Changing a helical minibinder against a phage tail assembly chaperone

The target is phage tail assembly chaperone G from Clostridia, possibly a single domain of it: MKIVVKNKEYDSGKLGRKKYKEYSEVREDLSDEGKSYTDADLDRMVKVIVTLFDNQFTEDDINEDFEVSDIIYNFLRFDIEIGEKLTEKLDKTNNLFMIGKK

The starting binder is: SEERRRKLKAIREALRESLEEMEKVLQERRRVGGKDPEKEEELDRELRRIRMEIRYNMRLQAKLLQ

Modelled complex:
Amino acid sequence: MKIVVKNKEYDSGKLGRKKYKEYSEVREDLSDEGKSYTDADLDRMVKVIVTLFDNQFTEDDINEDFEVSDIIYNFLRFDIEIGEKLTEKLDKTNNLFMIGKK
Amino acid sequence: SEERRRKLKAIREALRESLEEMEKVLQERRRVGGKDPEKEEELDRELRRIRMEIRYNMRLQAKLLQ
């Protein structure tokens, strides 16, 4: 997955179980009421994004370069992309298993 | 199963569409820039609706992946 911070592009690299778990925990802890995200919610989003990219940039870099709406958009985009990668792995495993039974 | 795969594909497509819509609403909100408070409030309501739709679909996806 890729992000541009202060005009430099970064890549998240491999999505391990630790990164996935940390990201999922933030998603589950966010407010459910349909209200605007709190400052605490935004801080958690920024922290998990920095962790996802292996600390190649800092929370300050995001907070200085991104508007609040960009933080939310990127948090949701990465959540969706992580889900897509898991779905792709399941599809490949099922296909290989079905081929092997022939 | 094939039914599970079809559901996951539909969810992925819905999520991508929601992200594209969210990006367009954010662009419009920047263009308004506080010049039209009624329009800005309408766009903020749209962002909340889209966010909740994404959240709902992500929960469905998570259940299917277990």

Every structure and binding outcome here comes from prediction, and nothing was measured.

Round 1: what do p.Arg12Tyr and p.Arg59Ala do to the starting binder, our template?

Result: predicted affinity is lower. Arg12, on the binder's first helix, lies against target Glu84 and Thr87, while Arg59, on the second, only grazes target Asp32. The variant cannot be placed reliably, and neither change can be singled out. Both are dropped, as a change is kept only if it improves on the template.

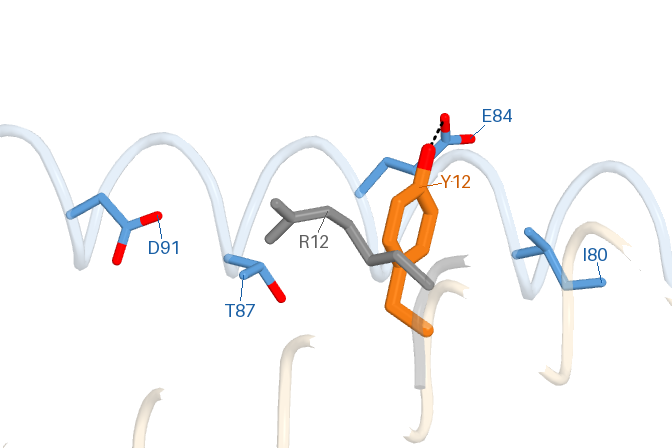
p.Arg12Tyr near target Glu84 and Thr87, with the old side chain gray, the new one orange and target residues blue. Dashes in these pictures mark polar contacts in a single prediction; the text counts only contacts that most of the models share.

Round 2: how does p.Leu15Phe fare?

Result: the modelled interaction gets much weaker. Leu15, on the first helix, makes a hydrophobic contact with target Ile80. Phenylalanine is also hydrophobic but gives no dependable binding mode, which suggests that shape matters here.

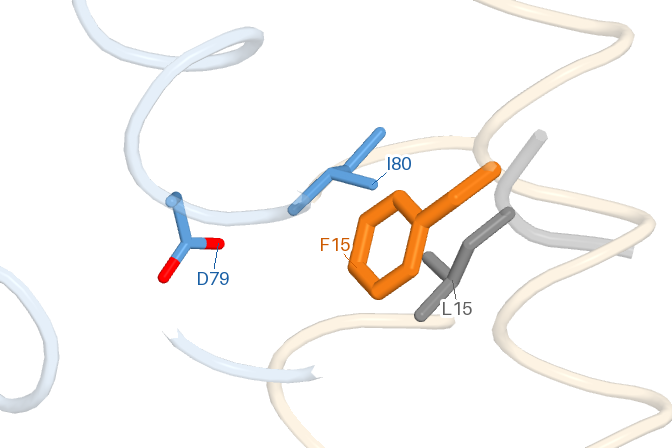
p.Leu15Phe beside target Asp79 and Ile80.

Round 3: what happens with p.Glu23Asp?

Result: predicted affinity is essentially unchanged. The shorter acid rests against target Tyr73 just as glutamate does, so the extra length seems unnecessary. Elsewhere, binder Leu65 loses touch with target Leu86. The template keeps Glu23.

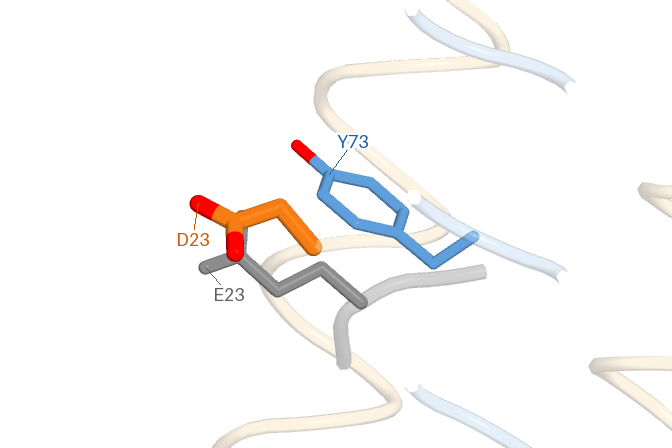
p.Glu23Asp next to target Tyr73.

Round 4: what is the effect of p.Gln61Gly?

Result: it is predicted to be very damaging. Gln61, late in the second helix, sits against target Gly83, and without it the binder's placement becomes uncertain. Glycine offers no side chain to cover that spot and may also loosen the helix.

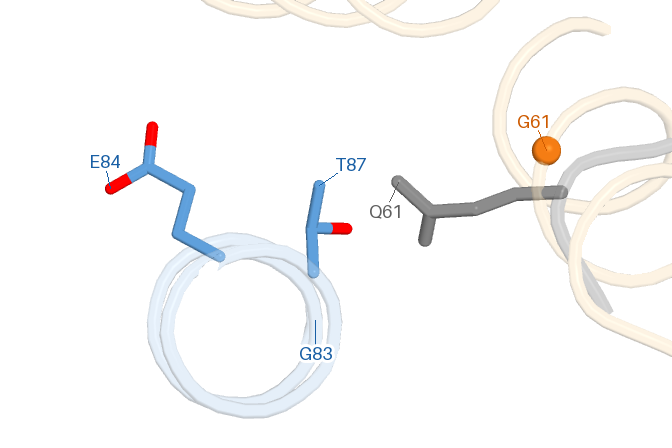
p.Gln61Gly opposite target Gly83, Glu84 and Thr87.

Round 5: how does p.Ile54Arg compare with the template?

Result: it ranks far worse. Ile54, on the second helix, nestles against target Leu76 and Ile80. No convincing complex emerges with arginine, probably because a long, charged side chain is costly to bury on this hydrophobic patch.

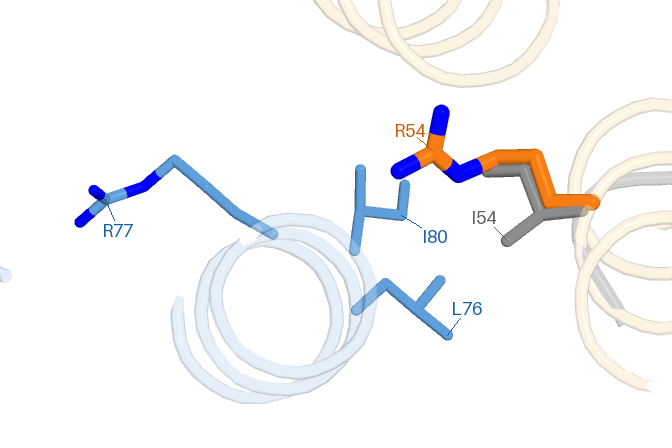
p.Ile54Arg, overlaid on the earlier design's pose, with target Leu76, Arg77 and Ile80.

Round 6: what follows from p.Arg5Gln with p.Leu19Ala?

Result: predicted affinity falls sharply. On the template's first helix, Arg5 forms a salt bridge with target Asp91, and Leu19 fits among target Tyr73, Arg77 and Ile80. The model finds no trustworthy arrangement for the variant. Alanine could leave a gap in the interface, though the two effects cannot be separated.

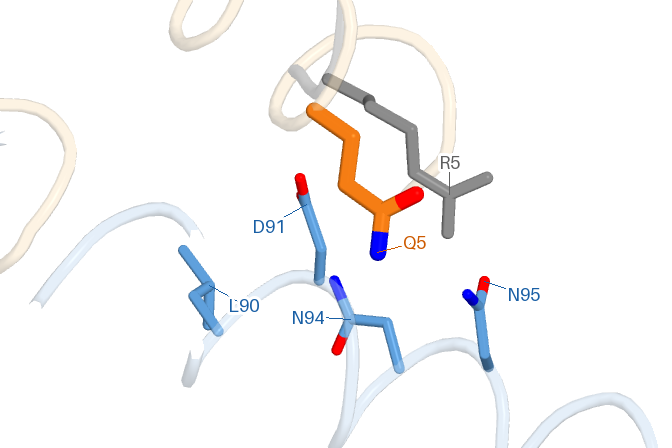
p.Arg5Gln near target Leu90, Asp91 and Asn94.

Round 7: what does p.Arg51Leu do?

Result: it is predicted to be tolerated, ranking about level with the template. Arg51, on the second helix, hydrogen-bonds to the backbone of target Lys35 and touches target Tyr37 and Leu76. Leucine retains only the Tyr37 contact, while binder Met58 trades target Ile80 for Leu76. The hydrogen bond therefore appears dispensable, but with no gain, Arg51 stays.

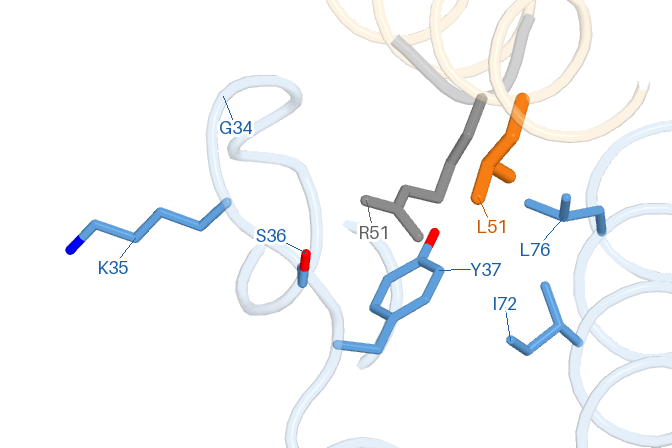
p.Arg51Leu among target Lys35, Tyr37 and Leu76.

Round 8: how do p.Arg30Asp and p.Arg51Lys fare together?

Result: the modelled interaction is far weaker. Arg30, late in the first helix, pairs with target Asp70, and Arg51 reaches the target loop at Lys35. How the variant binds is unresolved. Since position 51 accepts leucine, repulsion between binder Asp30 and target Asp70 is the likelier cause, though it is not tested alone.

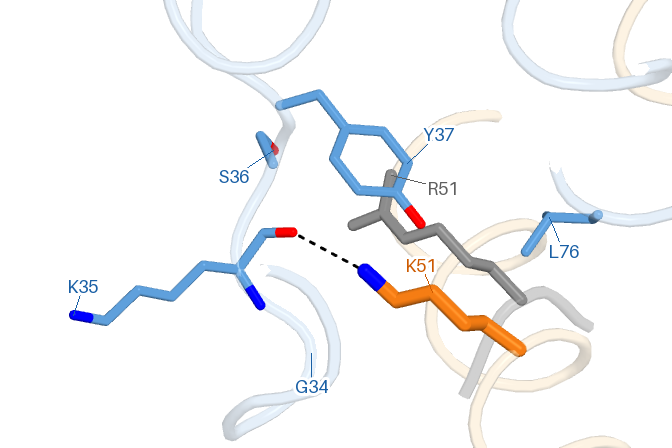
p.Arg51Lys beside target Lys35, Tyr37 and Leu76.

Round 9: what comes of p.Leu19Glu plus p.Met22Tyr?

Result: the pair ranks much worse. Leu19 and Met22, a turn apart, both lean on target Tyr73 and also cover target Ile80 and Leu76, respectively. The variant has no reliable placement. A charge on this largely nonpolar surface, a bulky ring, or both could be responsible.

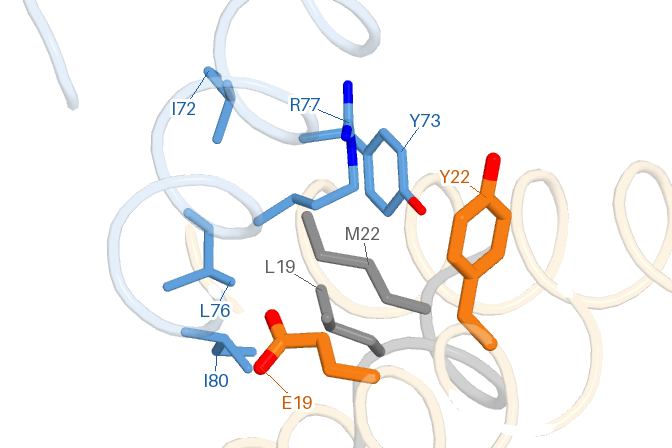
p.Leu19Glu and p.Met22Tyr facing target Tyr73, Leu76, Arg77 and Ile80.

Round 10: what if p.Leu15Phe is combined with p.Arg51Tyr?

Result: predicted affinity is lower. Aromatic rings replace the side chains that meet target Ile80 and Tyr37, and the binding mode is uncertain. The loss is smaller than with p.Leu15Phe alone, but no dependable contacts are available to explain why.

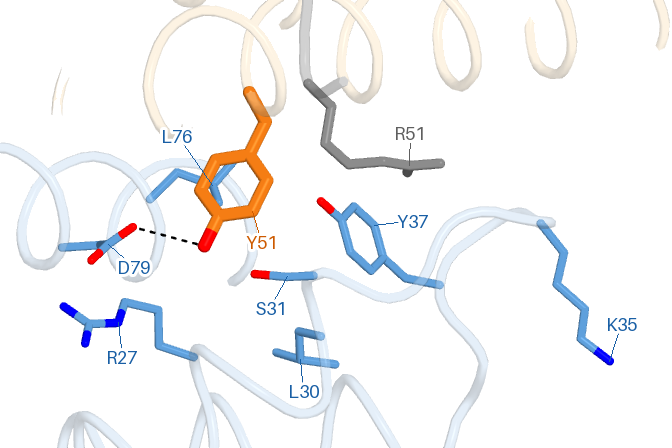
p.Arg51Tyr near target Lys35, Tyr37 and Leu76.

Round 11: how does the binder respond to p.Arg5Lys and p.Leu19Asp?

Result: the modelled interaction weakens greatly. Lysine preserves the positive charge that faces target Asp91, whereas aspartate puts a short acid where leucine covers target Tyr73 and Ile80. That makes position 19 the stronger suspect, although the complex is too uncertain to confirm it.

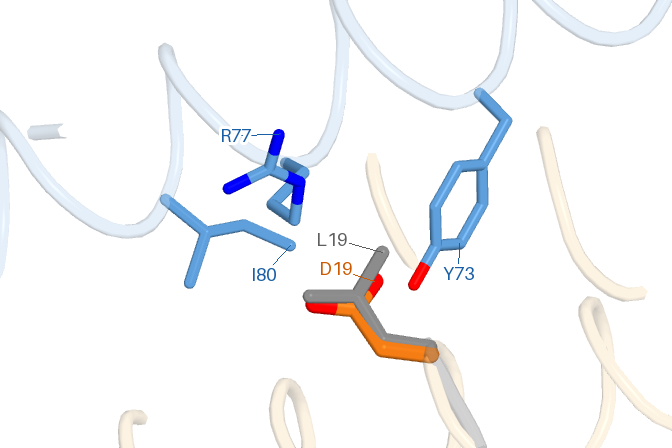
p.Leu19Asp, overlaid on the earlier design's pose, with target Tyr73, Arg77 and Ile80.

Round 12: what about p.Arg59Lys with p.Gln61Leu?

Result: this combination is predicted to be damaging. Position 59 stays positive near target Asp32, while position 61, opposite target Gly83, loses its ability to hydrogen-bond. That loss might matter, but the variant is not placed convincingly and neither change is isolated.

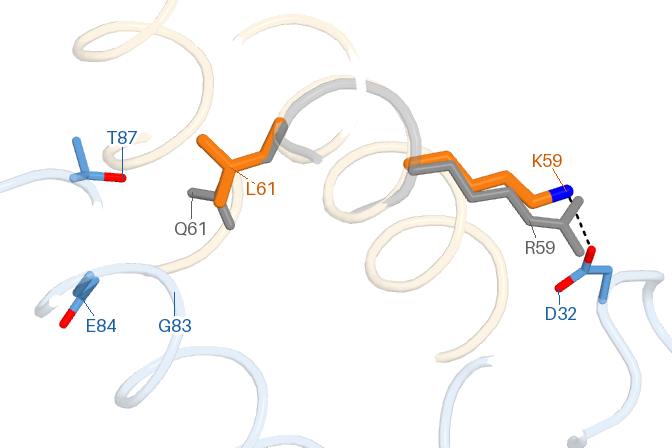
p.Arg59Lys and p.Gln61Leu with target Asp32, Gly83 and Thr87.

Round 13: where do p.Leu15Met and p.Arg51Tyr leave the design?

Result: it ranks worse. Methionine replaces the branched leucine on target Ile80 with a flexible chain, and tyrosine lacks arginine's charge beside the target's Lys35 loop. With no clear binding mode, the cost cannot be assigned to either.

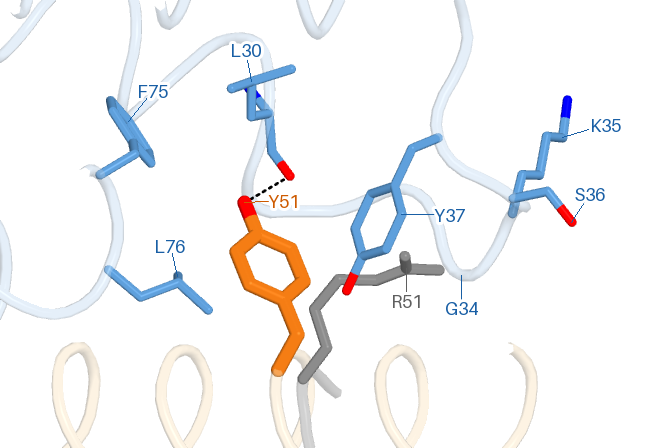
p.Arg51Tyr alongside target Lys35, Ser36, Tyr37 and Leu76.

Round 14: what is the outcome of p.Leu19Gln and p.Ile54Val?

Result: predicted affinity is much lower. Leu19 and Ile54 meet target Ile80 from different helices, and the variant settles into no credible position. Making one polar and the other smaller plausibly erodes their shared hydrophobic contact.

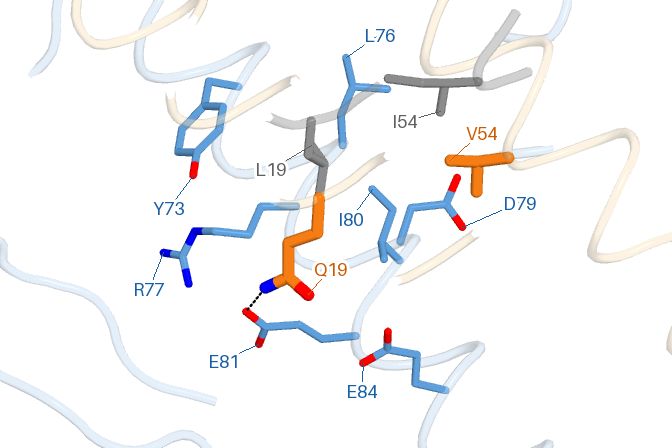
p.Leu19Gln and p.Ile54Val around target Tyr73, Leu76 and Ile80.

Round 15: how does p.Leu15His perform?

Result: the change is predicted to be highly damaging. A polar ring replaces the leucine on target Ile80, leaving the binder's placement in doubt. Together with the phenylalanine result, this suggests that the site prefers leucine's shape to a flat ring.

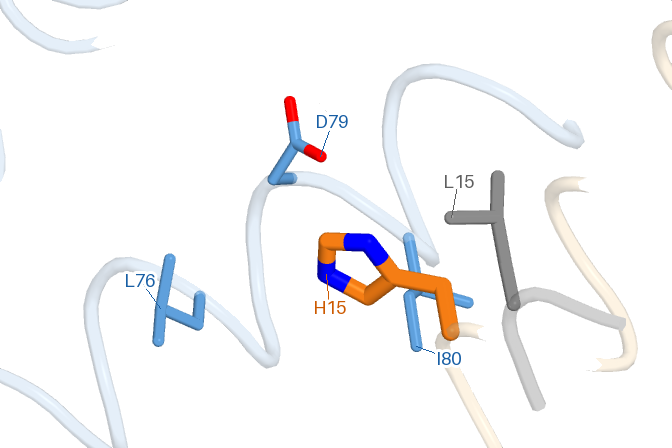
p.Leu15His near target Leu76, Asp79 and Ile80.

Round 16: what does p.Leu19Phe do by itself?

Result: the modelled interaction becomes much weaker. The site lined by target Tyr73, Arg77 and Ile80 still receives a hydrophobic side chain, yet no reliable complex is found. It appears to need leucine's particular size and shape.

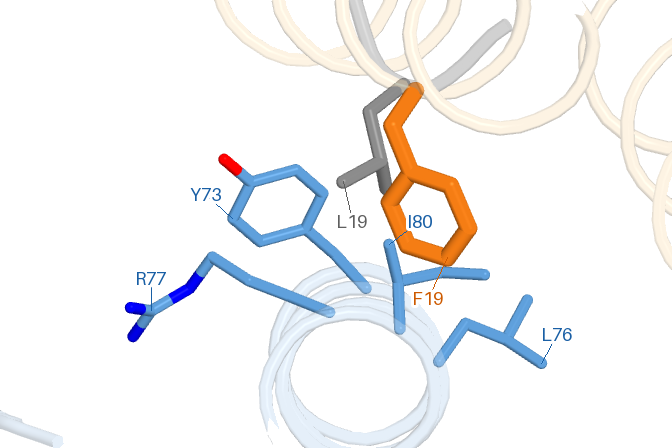
p.Leu19Phe among target Tyr73, Leu76, Arg77 and Ile80.

Round 17: and if p.Arg12Gln accompanies p.Leu19Phe?

Result: the design ranks worse than the template. Glutamine removes the charge beside target Glu84, while phenylalanine again faces target Tyr73 and Ile80. The drop is milder than with p.Leu19Phe alone, but the uncertain structure offers no explanation.

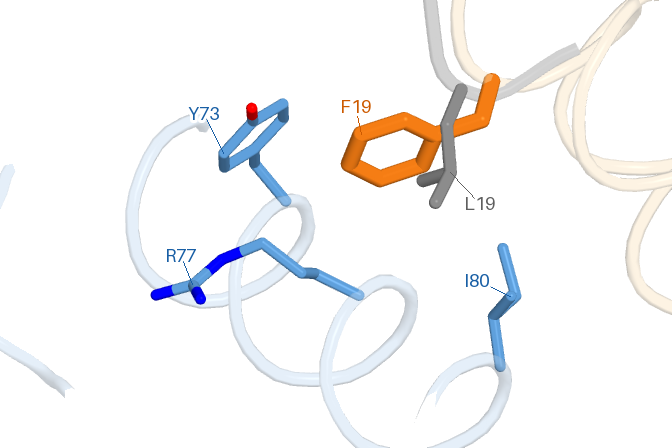
p.Leu19Phe with target Tyr73, Arg77 and Ile80.

Round 18: what do p.Arg5Ile and p.Arg12Leu bring?

Result: predicted affinity is higher. Ile5 gives up arginine's salt bridge and rests against target Asp91 and Asn94, while binder Lys9 takes over the pairing with Asp91. Leu12 keeps the contacts with target Glu84 and Thr87 and adds Gly83, although binder Met58 slips off target Ile80. Aliphatic side chains may fit this stretch of target helix more snugly, but the credit belongs to the pair. Both changes enter the template.

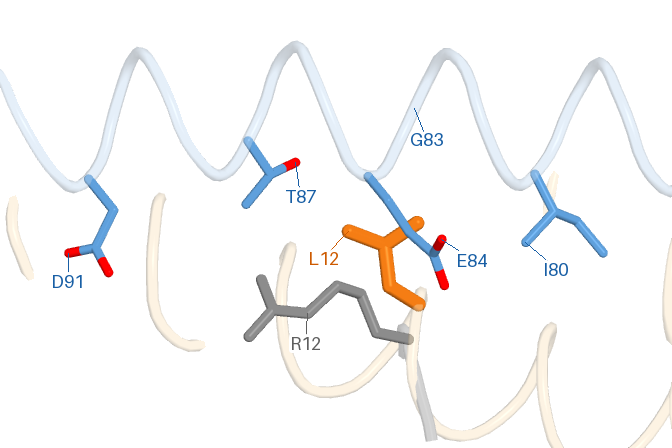
p.Arg12Leu facing target Gly83, Glu84 and Thr87.

Round 19: how does p.Gln61Tyr affect this template?

Result: the modelled interaction gets much stronger. Here Gln61 only brushes target Arg27, Asp79 and Gly83. Tyrosine lies against Gly83 and hydrogen-bonds to both its backbone and target Thr87. Because glycine has no side chain, it probably leaves room for a ring to lie close.

Elsewhere, binder Met58 regains target Ile80, and binder Arg51 hydrogen-bonds to the backbone of target Lys35. Binder Arg55 leaves target Lys35 and Tyr37 and forms a salt bridge with target Asp32. The change is kept.

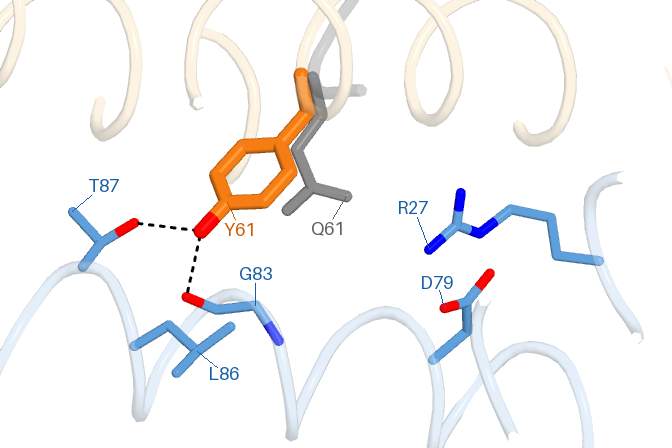
p.Gln61Tyr near target Arg27, Asp79, Gly83 and Thr87.

The best design overall carries p.Arg5Ile, p.Arg12Leu and p.Gln61Tyr, ranks far better than the start, and has a confidently predicted interface: SEERIRKLKAILEALRESLEEMEKVLQERRRVGGKDPEKEEELDRELRRIRMEIRYNMRLYAKLLQ

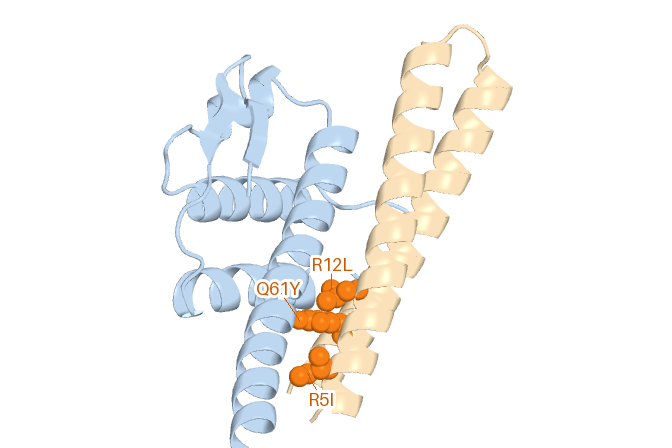
The final complex, with the target pale blue, the binder pale orange and side chains that differ from the start as orange spheres.

What does this target want from a binder? The predictions favor a hydrophobic core over target Tyr73, Leu76 and Ile80, supplied by binder Leu15, Leu19, Met22, Leu26, Ile54 and Met58. Beyond it, they favor Tyr61 lying on target Gly83 and hydrogen-bonding to Thr87, along with the aliphatic pair Ile5 and Leu12.

Around the edge, positive binder residues meet target acids in the final model: Lys9 with Asp91, Arg16 with Glu84, Arg30 with Asp70, and Arg55 and Arg59 with Asp32. Binder position 23 tolerates aspartate, and position 51 tolerates leucine.

The predictions argue against rings at binder positions 15 and 19, arginine at 54 and glycine at 61. On the weaker evidence of paired changes, they also disfavor small, polar or acidic residues at 19 and an acid at 30.